# Mutational analysis of a predicted minibinder interface on a DUF2508 family protein

Phe38 was the most distinctive residue of the target site: a large aromatic side chain on a helix otherwise rich in charge. The target was a DUF2508 family protein from Cohnella, and its site also offered the hydrophobic residues Phe44, Ile47, Ile51 and Leu54, ringed by the acidic residues Glu39, Asp48, Glu55 and Glu58. Arg31 added a positive charge at one end.

Target sequence: MLGRTSKRKRSSADEARAQLREEIRQARKEREVAQCLFENAMEFERIDHAIYTLEAAEKRLDILLREAKQVWGDSGEDGYSMQRVSL

The binder was a 92-residue helical minibinder. In the starting design, helix 4 covered Phe38 with Lys61, Leu64 and Ile65, while helix 3 placed Val39 and Arg43 against Phe44, and Leu42 against Ile47. Arg32 and Lys35 formed salt bridges with target Glu55.

Starting binder sequence: SSSEEFREAREFLESTGKSLSELVREAARGSREAKRELVKLLRAVNASSSPYRVEASQIIKKILILIVRGRADPEELDRLIRRLSAILGIPQ

This is the structural model for those sequences.
């Protein structure tokens, strides 16, 4: 049986998981950039804009982490701590 | 700090009808209006010529970050509120 090469078409589910992992990684980075911009802002309008940007980044990350819980919560990828970082 | 140096900030806070602690607590519980009031307090602090202006601004920014990220440890928030109150010249 040479089956290794015969099937490497990723399933739709595998591709969706890989994409979700990358989206979470990107959302975490965007949150850290938004926090840095807020911390360094000096003018009121930049501060006001930056707090909204930080809130949006946190909300996006929360949404993605809830999706990850639905995708991996029953699928057996236990031990992957995607949801605890924000505490 | 001098009562004149942060007068705009104190007057803004009085106009809300809330103590600083009440405002921070409401923001930590998810009140969008309380978060906006903290940003307006930051604007009022930044209008000051006080040598403590930068420290006061940094404290308000840190409070907002802790609230938005959901890392609002009550003891850390309380320490920040006490220091900010001392800088602004207000009772807690």
């Amino acid at each position: 049986m040479l089956g290794r090469t015969s099937k490497r078409k990723r399933s739709s589910a595998d591709e969706a998981r890989a994409q979700l992992r990358e989206e979470i990684r990107q959302a975490r980075k965007e949150r850290e950039v938004a926090q840095c911009l807020f911390e360094n802002a000096m003018e009121f309008e930049r501060i006001d804009h930056a707090i909204y940007t930080l809130e949006a980044a946190e909300k996006r990350l929360d949404i993605l982490l809830r999706e990850a819980k639905q995708v991996w919560g029953d699928s057996g990828e236990d031990g992957y701590s995607m949801q605890r970082v924000s505490l | 700090s001098s009562s004149e140096e942060f007068r705009e900030a104190r007057e803004f806070l009085e106009s809300t009808g809330k103590s600083l602690s009440e405002l921070v607590r409401e923001a930590a519980r998810g009140s969008r209006e309380a978060k906006r009031e903290l940003v307006k307090l930051l604007r009022a602090v930044n209008a000051s010529s006080s040598p403590y202006r930068v420290e006061a601004s940094q404290i308000i920014k840190k409070i907002l970050i802790l609230i938005v990220r959901g890392r609002a440890d009550p003891e850390e928030l309380d320490r920040l509120i006490r220091r900010l109150s001392a800088i602004l010249g207000i009772p807690q």

Structures and outcomes alike were computed, not measured, and real binding may differ. Each design carried one mutation and was compared with the incumbent, the best design up to that point.

## The Phe38 face of helix 4

The first design carried Ile65Tyr, and it was predicted to weaken binding. Ile65, on binder helix 4, had touched target Gln35, Phe38 and Glu39. With tyrosine, the model found no dependable placement against the target. The larger, partly polar ring was perhaps a poor fit for a spot that had held a compact aliphatic side chain. The incumbent stayed as it was.

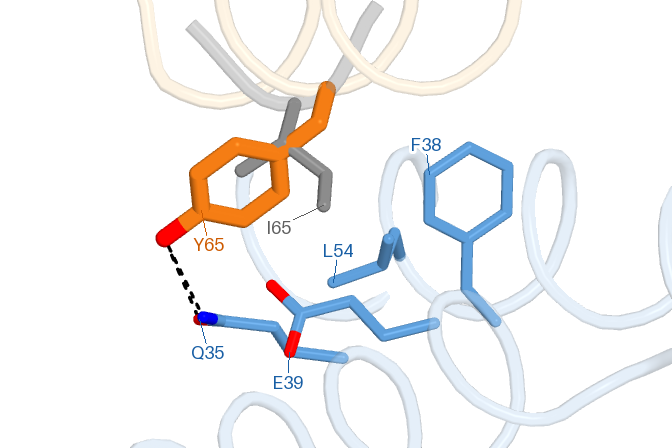
Ile65Tyr near target Gln35, Phe38, Glu39 and Leu54, with the old side chain in gray, the new one in orange and target residues in blue. In every panel, a dashed line is a polar contact in that particular model; a bond that most other predictions lack is treated as absent in the text.

Leu64Met, one position earlier on helix 4, was strongly disfavored by the calculation. Leu64 had rested against target Phe38; the methionine design had no reliable predicted pose. Both side chains are hydrophobic and similar in size, so the contacts did not explain so large a loss. The mutation was not kept.

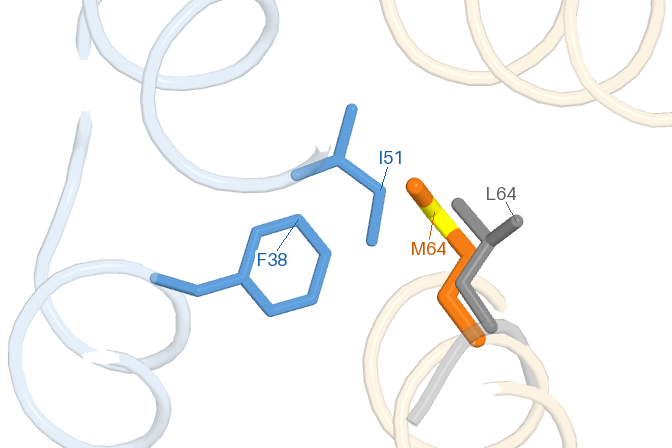
Leu64Met, laid onto the earlier design's pose, with target Phe38 and Ile51.

## The charged end of helix 4 and the loop beyond

Arg71Tyr was predicted to be harmless, scoring about level with the incumbent. Arg71 lay in the loop after helix 4 and had no steady target contact, and neither did the tyrosine. Elsewhere, Lys61 gained contact with target Glu39 while Val39 lost Asp48, with no clear net effect. The incumbent was retained.

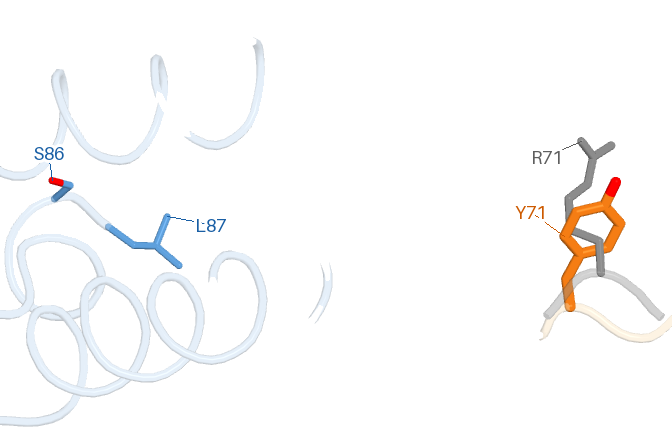
Arg71Tyr, with target Ser86 and Leu87.

Arg69Asp scored far below the incumbent. Near the end of helix 4, Arg69 had formed salt bridges with target Glu32 and Glu58 and a hydrogen bond to Gln35, despite sitting close to the like-charged Arg31. The aspartate design had no trustworthy pose. A negative charge facing two glutamates would probably be repelled, so the reversal likely cost more than any relief near Arg31. It was set aside.

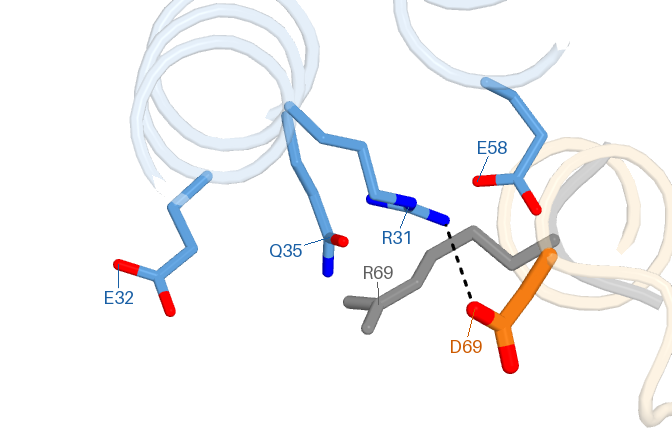
Arg69Asp, with target Arg31, Glu32, Gln35 and Glu58.

Arg69Thr, at the same position, was also expected to be a weaker binder, though the drop was less severe. Threonine kept contact with target Glu58 but lost the salt bridges and the hydrogen bond to Gln35. Being short and uncharged, it could not replace arginine's attraction to the acidic residues, which probably accounted for the loss. Arg69 remained in the incumbent.

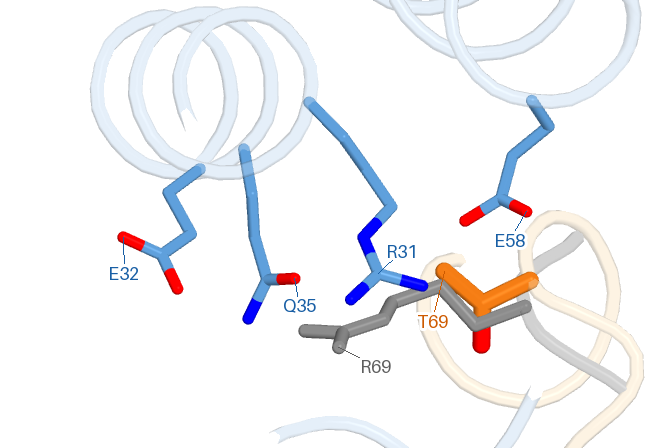
Arg69Thr, with target Arg31, Glu32, Gln35 and Glu58.

Arg71Lys, back in the loop, left the prediction essentially unchanged. The lysine did reach target Leu87, a contact the arginine had lacked, yet this brought no visible gain. A charged side chain beside a hydrophobic one may have had little to offer. The incumbent stood.

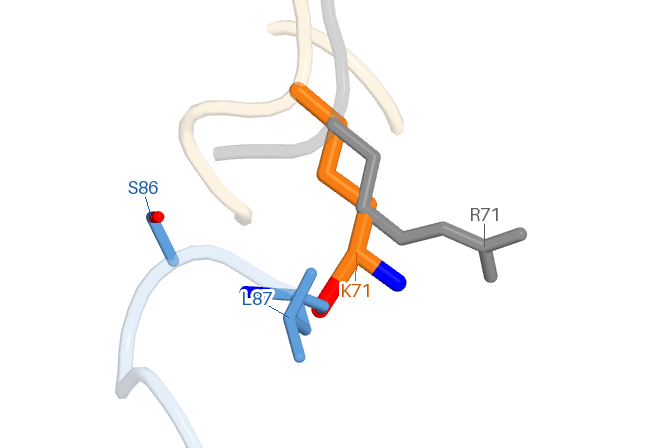
Arg71Lys, with target Ser86 and Leu87.

## Position 65 and the outer helix

Ile65Leu was predicted to strengthen binding, and it became the new incumbent. Leu65 kept the contacts with target Gln35 and Phe38 but gave up Glu39. Neighboring Leu64 gained Ile51, while Val68 lost Glu58. The exchange favored hydrophobic contact over contact with acidic residues, which may be why this aliphatic side chain did better.

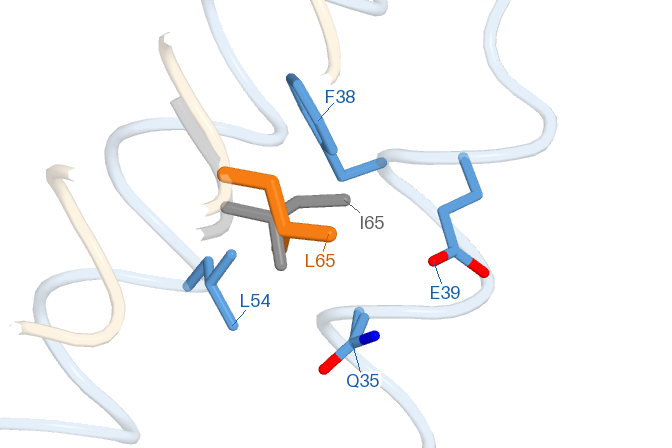
Ile65Leu, with target Gln35, Phe38, Glu39 and Leu54.

Arg82Lys made no meaningful difference to the calculation. Position 82, on helix 5, had no steady target contact with either residue, and the positive charge was conserved. Lys61 gained a hydrogen bond to the backbone of target Glu39, but the score did not move with it. The mutation was not carried forward.

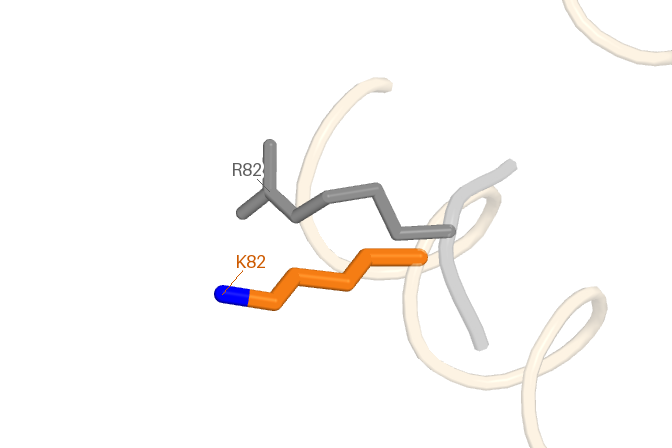
Arg82Lys, with no target residue close enough to be drawn.

## Helix 3 against Phe44

Arg43Ala was predicted to be very helpful, scoring far above the incumbent, and was carried forward. Arg43, in the middle of helix 3, had lain against target Phe44, and alanine kept that contact. Nearby, Asn46 now touched target Met42 and hydrogen-bonded to its backbone, while the backbone hydrogen bond of Lys61 moved from Ala41 to Glu39. The smaller, uncharged side chain may have left room for these neighbors.

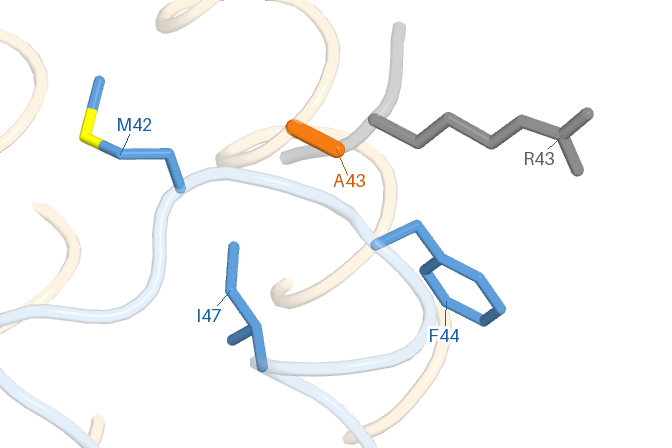
Arg43Ala, with target Met42, Phe44 and Ile47.

Val39Ala, one turn earlier on helix 3, was favored by the calculation and also joined the incumbent. Val39 had touched target Phe44, Ile47 and Asp48; alanine kept the first two. Arg36 took up contact with Asp48, its opposite in charge, while Ala43 reached Glu43 and Leu65 reached Leu54. The smaller side chain plausibly allowed these contacts to form.

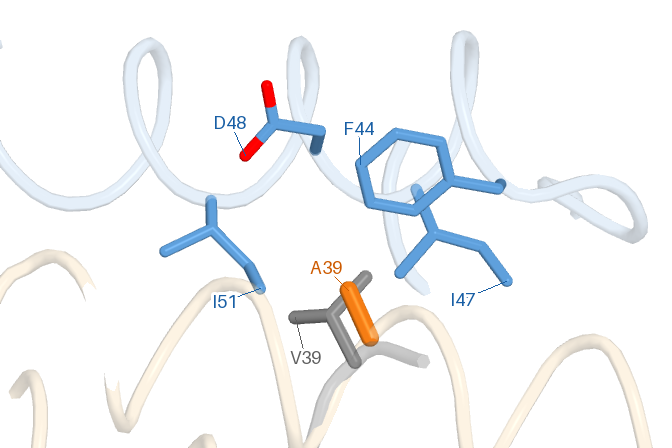
Val39Ala, with target Phe44, Ile47, Asp48 and Ile51.

Lys40Glu scored neither clearly above nor clearly below the incumbent. Lys40 had rested against target Phe44, and so did the glutamate. Since Phe44 carries no charge, reversing the sign at position 40 may have mattered little. Lys40 was retained.

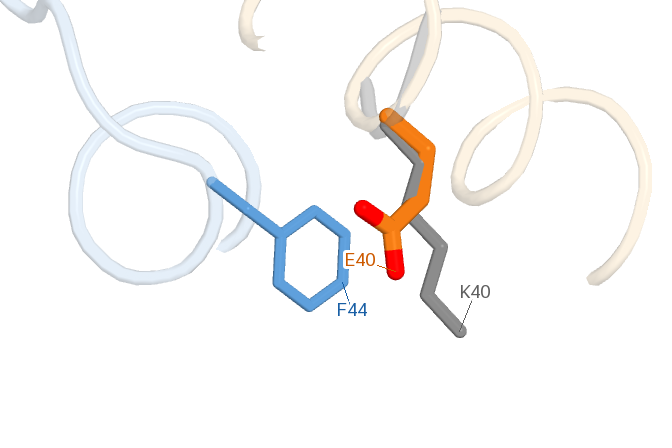
Lys40Glu, with target Phe44.

Ala43Met was predicted to weaken binding, even though it added contacts. Methionine touched target Met42 and Ile47 as well as Glu43 and Phe44. In exchange, Asn46 lost both its contact with Met42 and its hydrogen bond to that residue's backbone, and Ala39 lost Ile47. The added bulk probably displaced these neighbors. Ala43 stayed.

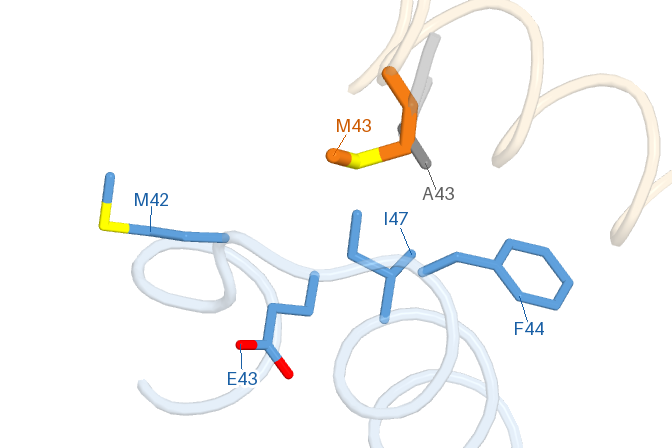
Ala43Met, with target Met42, Glu43, Phe44 and Ile47.

## Helix 2 and the start of helix 4

Arg25Glu was expected to bind about as well as the incumbent. Position 25, on helix 2, had no steady target contact before or after the change, so even a full charge reversal there had little to act on. The incumbent was unchanged.

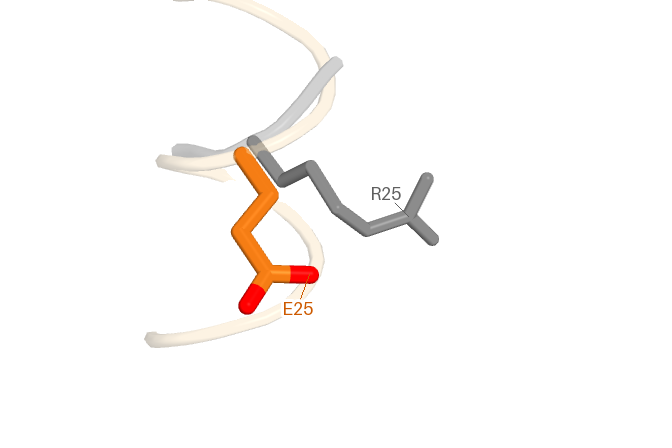
Arg25Glu, with no target residue close enough to be drawn.

Lys61Arg also came out about even. Lys61, on helix 4, had touched target Phe38 and hydrogen-bonded to the backbone of Glu39. Arginine touched both residues and hydrogen-bonded instead to the backbones of Phe38 and Ala41, while Arg71 gained Leu87. Both side chains are long and positively charged, which may be why they proved interchangeable. Lys61 was kept.

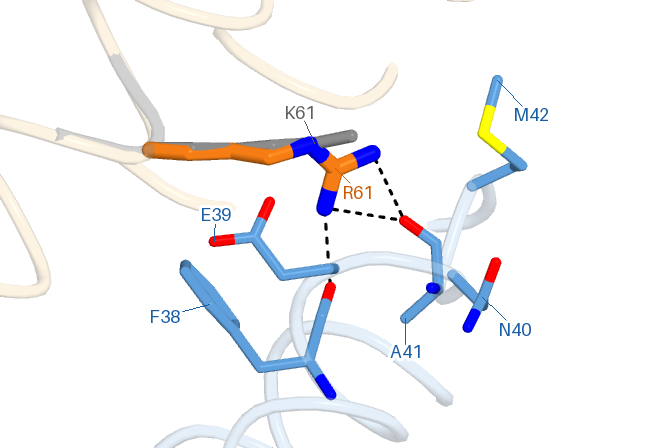
Lys61Arg, with target Phe38, Glu39, Asn40, Ala41 and Met42.

## The hydrophobic center between helices 3 and 4

Leu42Tyr was predicted to be very harmful. Leu42, on helix 3, had rested against target Ile47, and with tyrosine the model no longer gave a dependable pose. A bulkier side chain with a polar hydroxyl was probably ill suited to this aliphatic contact. The mutation was rejected.

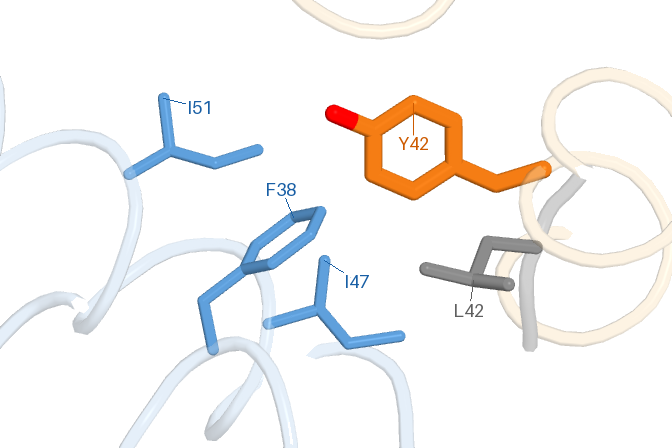
Leu42Tyr, with target Phe38, Ile47 and Ile51.

Leu65Met, at a position already changed once, was neither favored nor disfavored. Methionine kept all of leucine's contacts, with target Gln35, Phe38 and Leu54. Both are flexible hydrophobic side chains, which fits the even result. Leu65 remained.

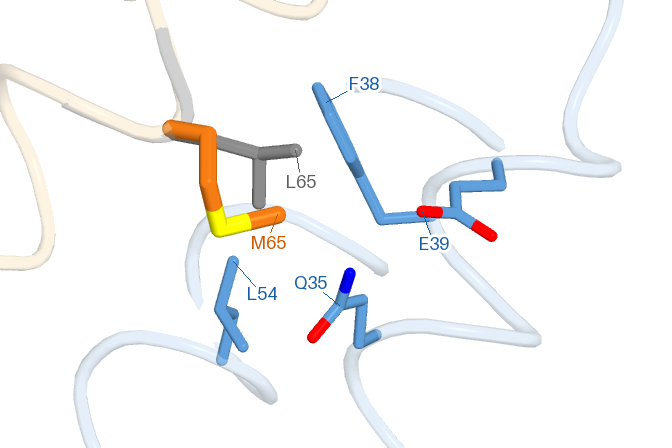
Leu65Met, with target Gln35, Phe38, Glu39 and Leu54.

## The final interface

The best design overall combined Ile65Leu, Arg43Ala and Val39Ala, and was expected to be a far stronger binder than the starting design.

Final binder sequence: SSSEEFREAREFLESTGKSLSELVREAARGSREAKRELAKLLAAVNASSSPYRVEASQIIKKILLLIVRGRADPEELDRLIRRLSAILGIPQ

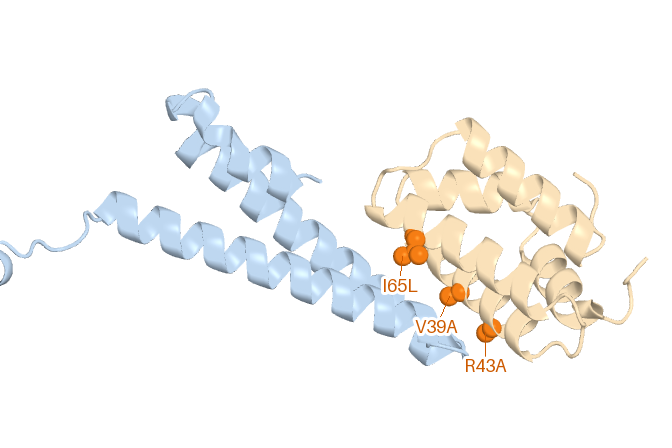
The whole final complex, with the target in pale blue, the binder in pale orange and the side chains that differ from the start as orange spheres.

## What this target wants from a binder

The predictions favored a hydrophobic center on helix 4. Position 65 wanted a flexible aliphatic side chain: leucine scored above isoleucine, methionine matched leucine, and tyrosine did worse than isoleucine. Leucine was also preferred at positions 64 and 42, although only one alternative was tried at each, and the loss at 64 went unexplained.

Facing Phe44, helix 3 was predicted to do best with small residues. Alanine outscored both arginine and methionine at position 43, and outscored valine at 39. More contacts at one position did not guarantee a better design, as Ala43Met showed.

At the acidic edge, position 69 wanted arginine near Glu58; threonine and especially aspartate were disfavored. Arg32, Lys35 and Arg36 also paired with target acids in the final model, though none was tested by mutation. A long, positive side chain served at position 61, whether lysine or arginine.

Changes at positions 25, 71 and 82, at the margins of the interface, had little predicted effect, as did the charge reversal at position 40. What the calculations advised against was bulk beside Phe44, tyrosine in the hydrophobic center, and loss of positive charge opposite Glu58.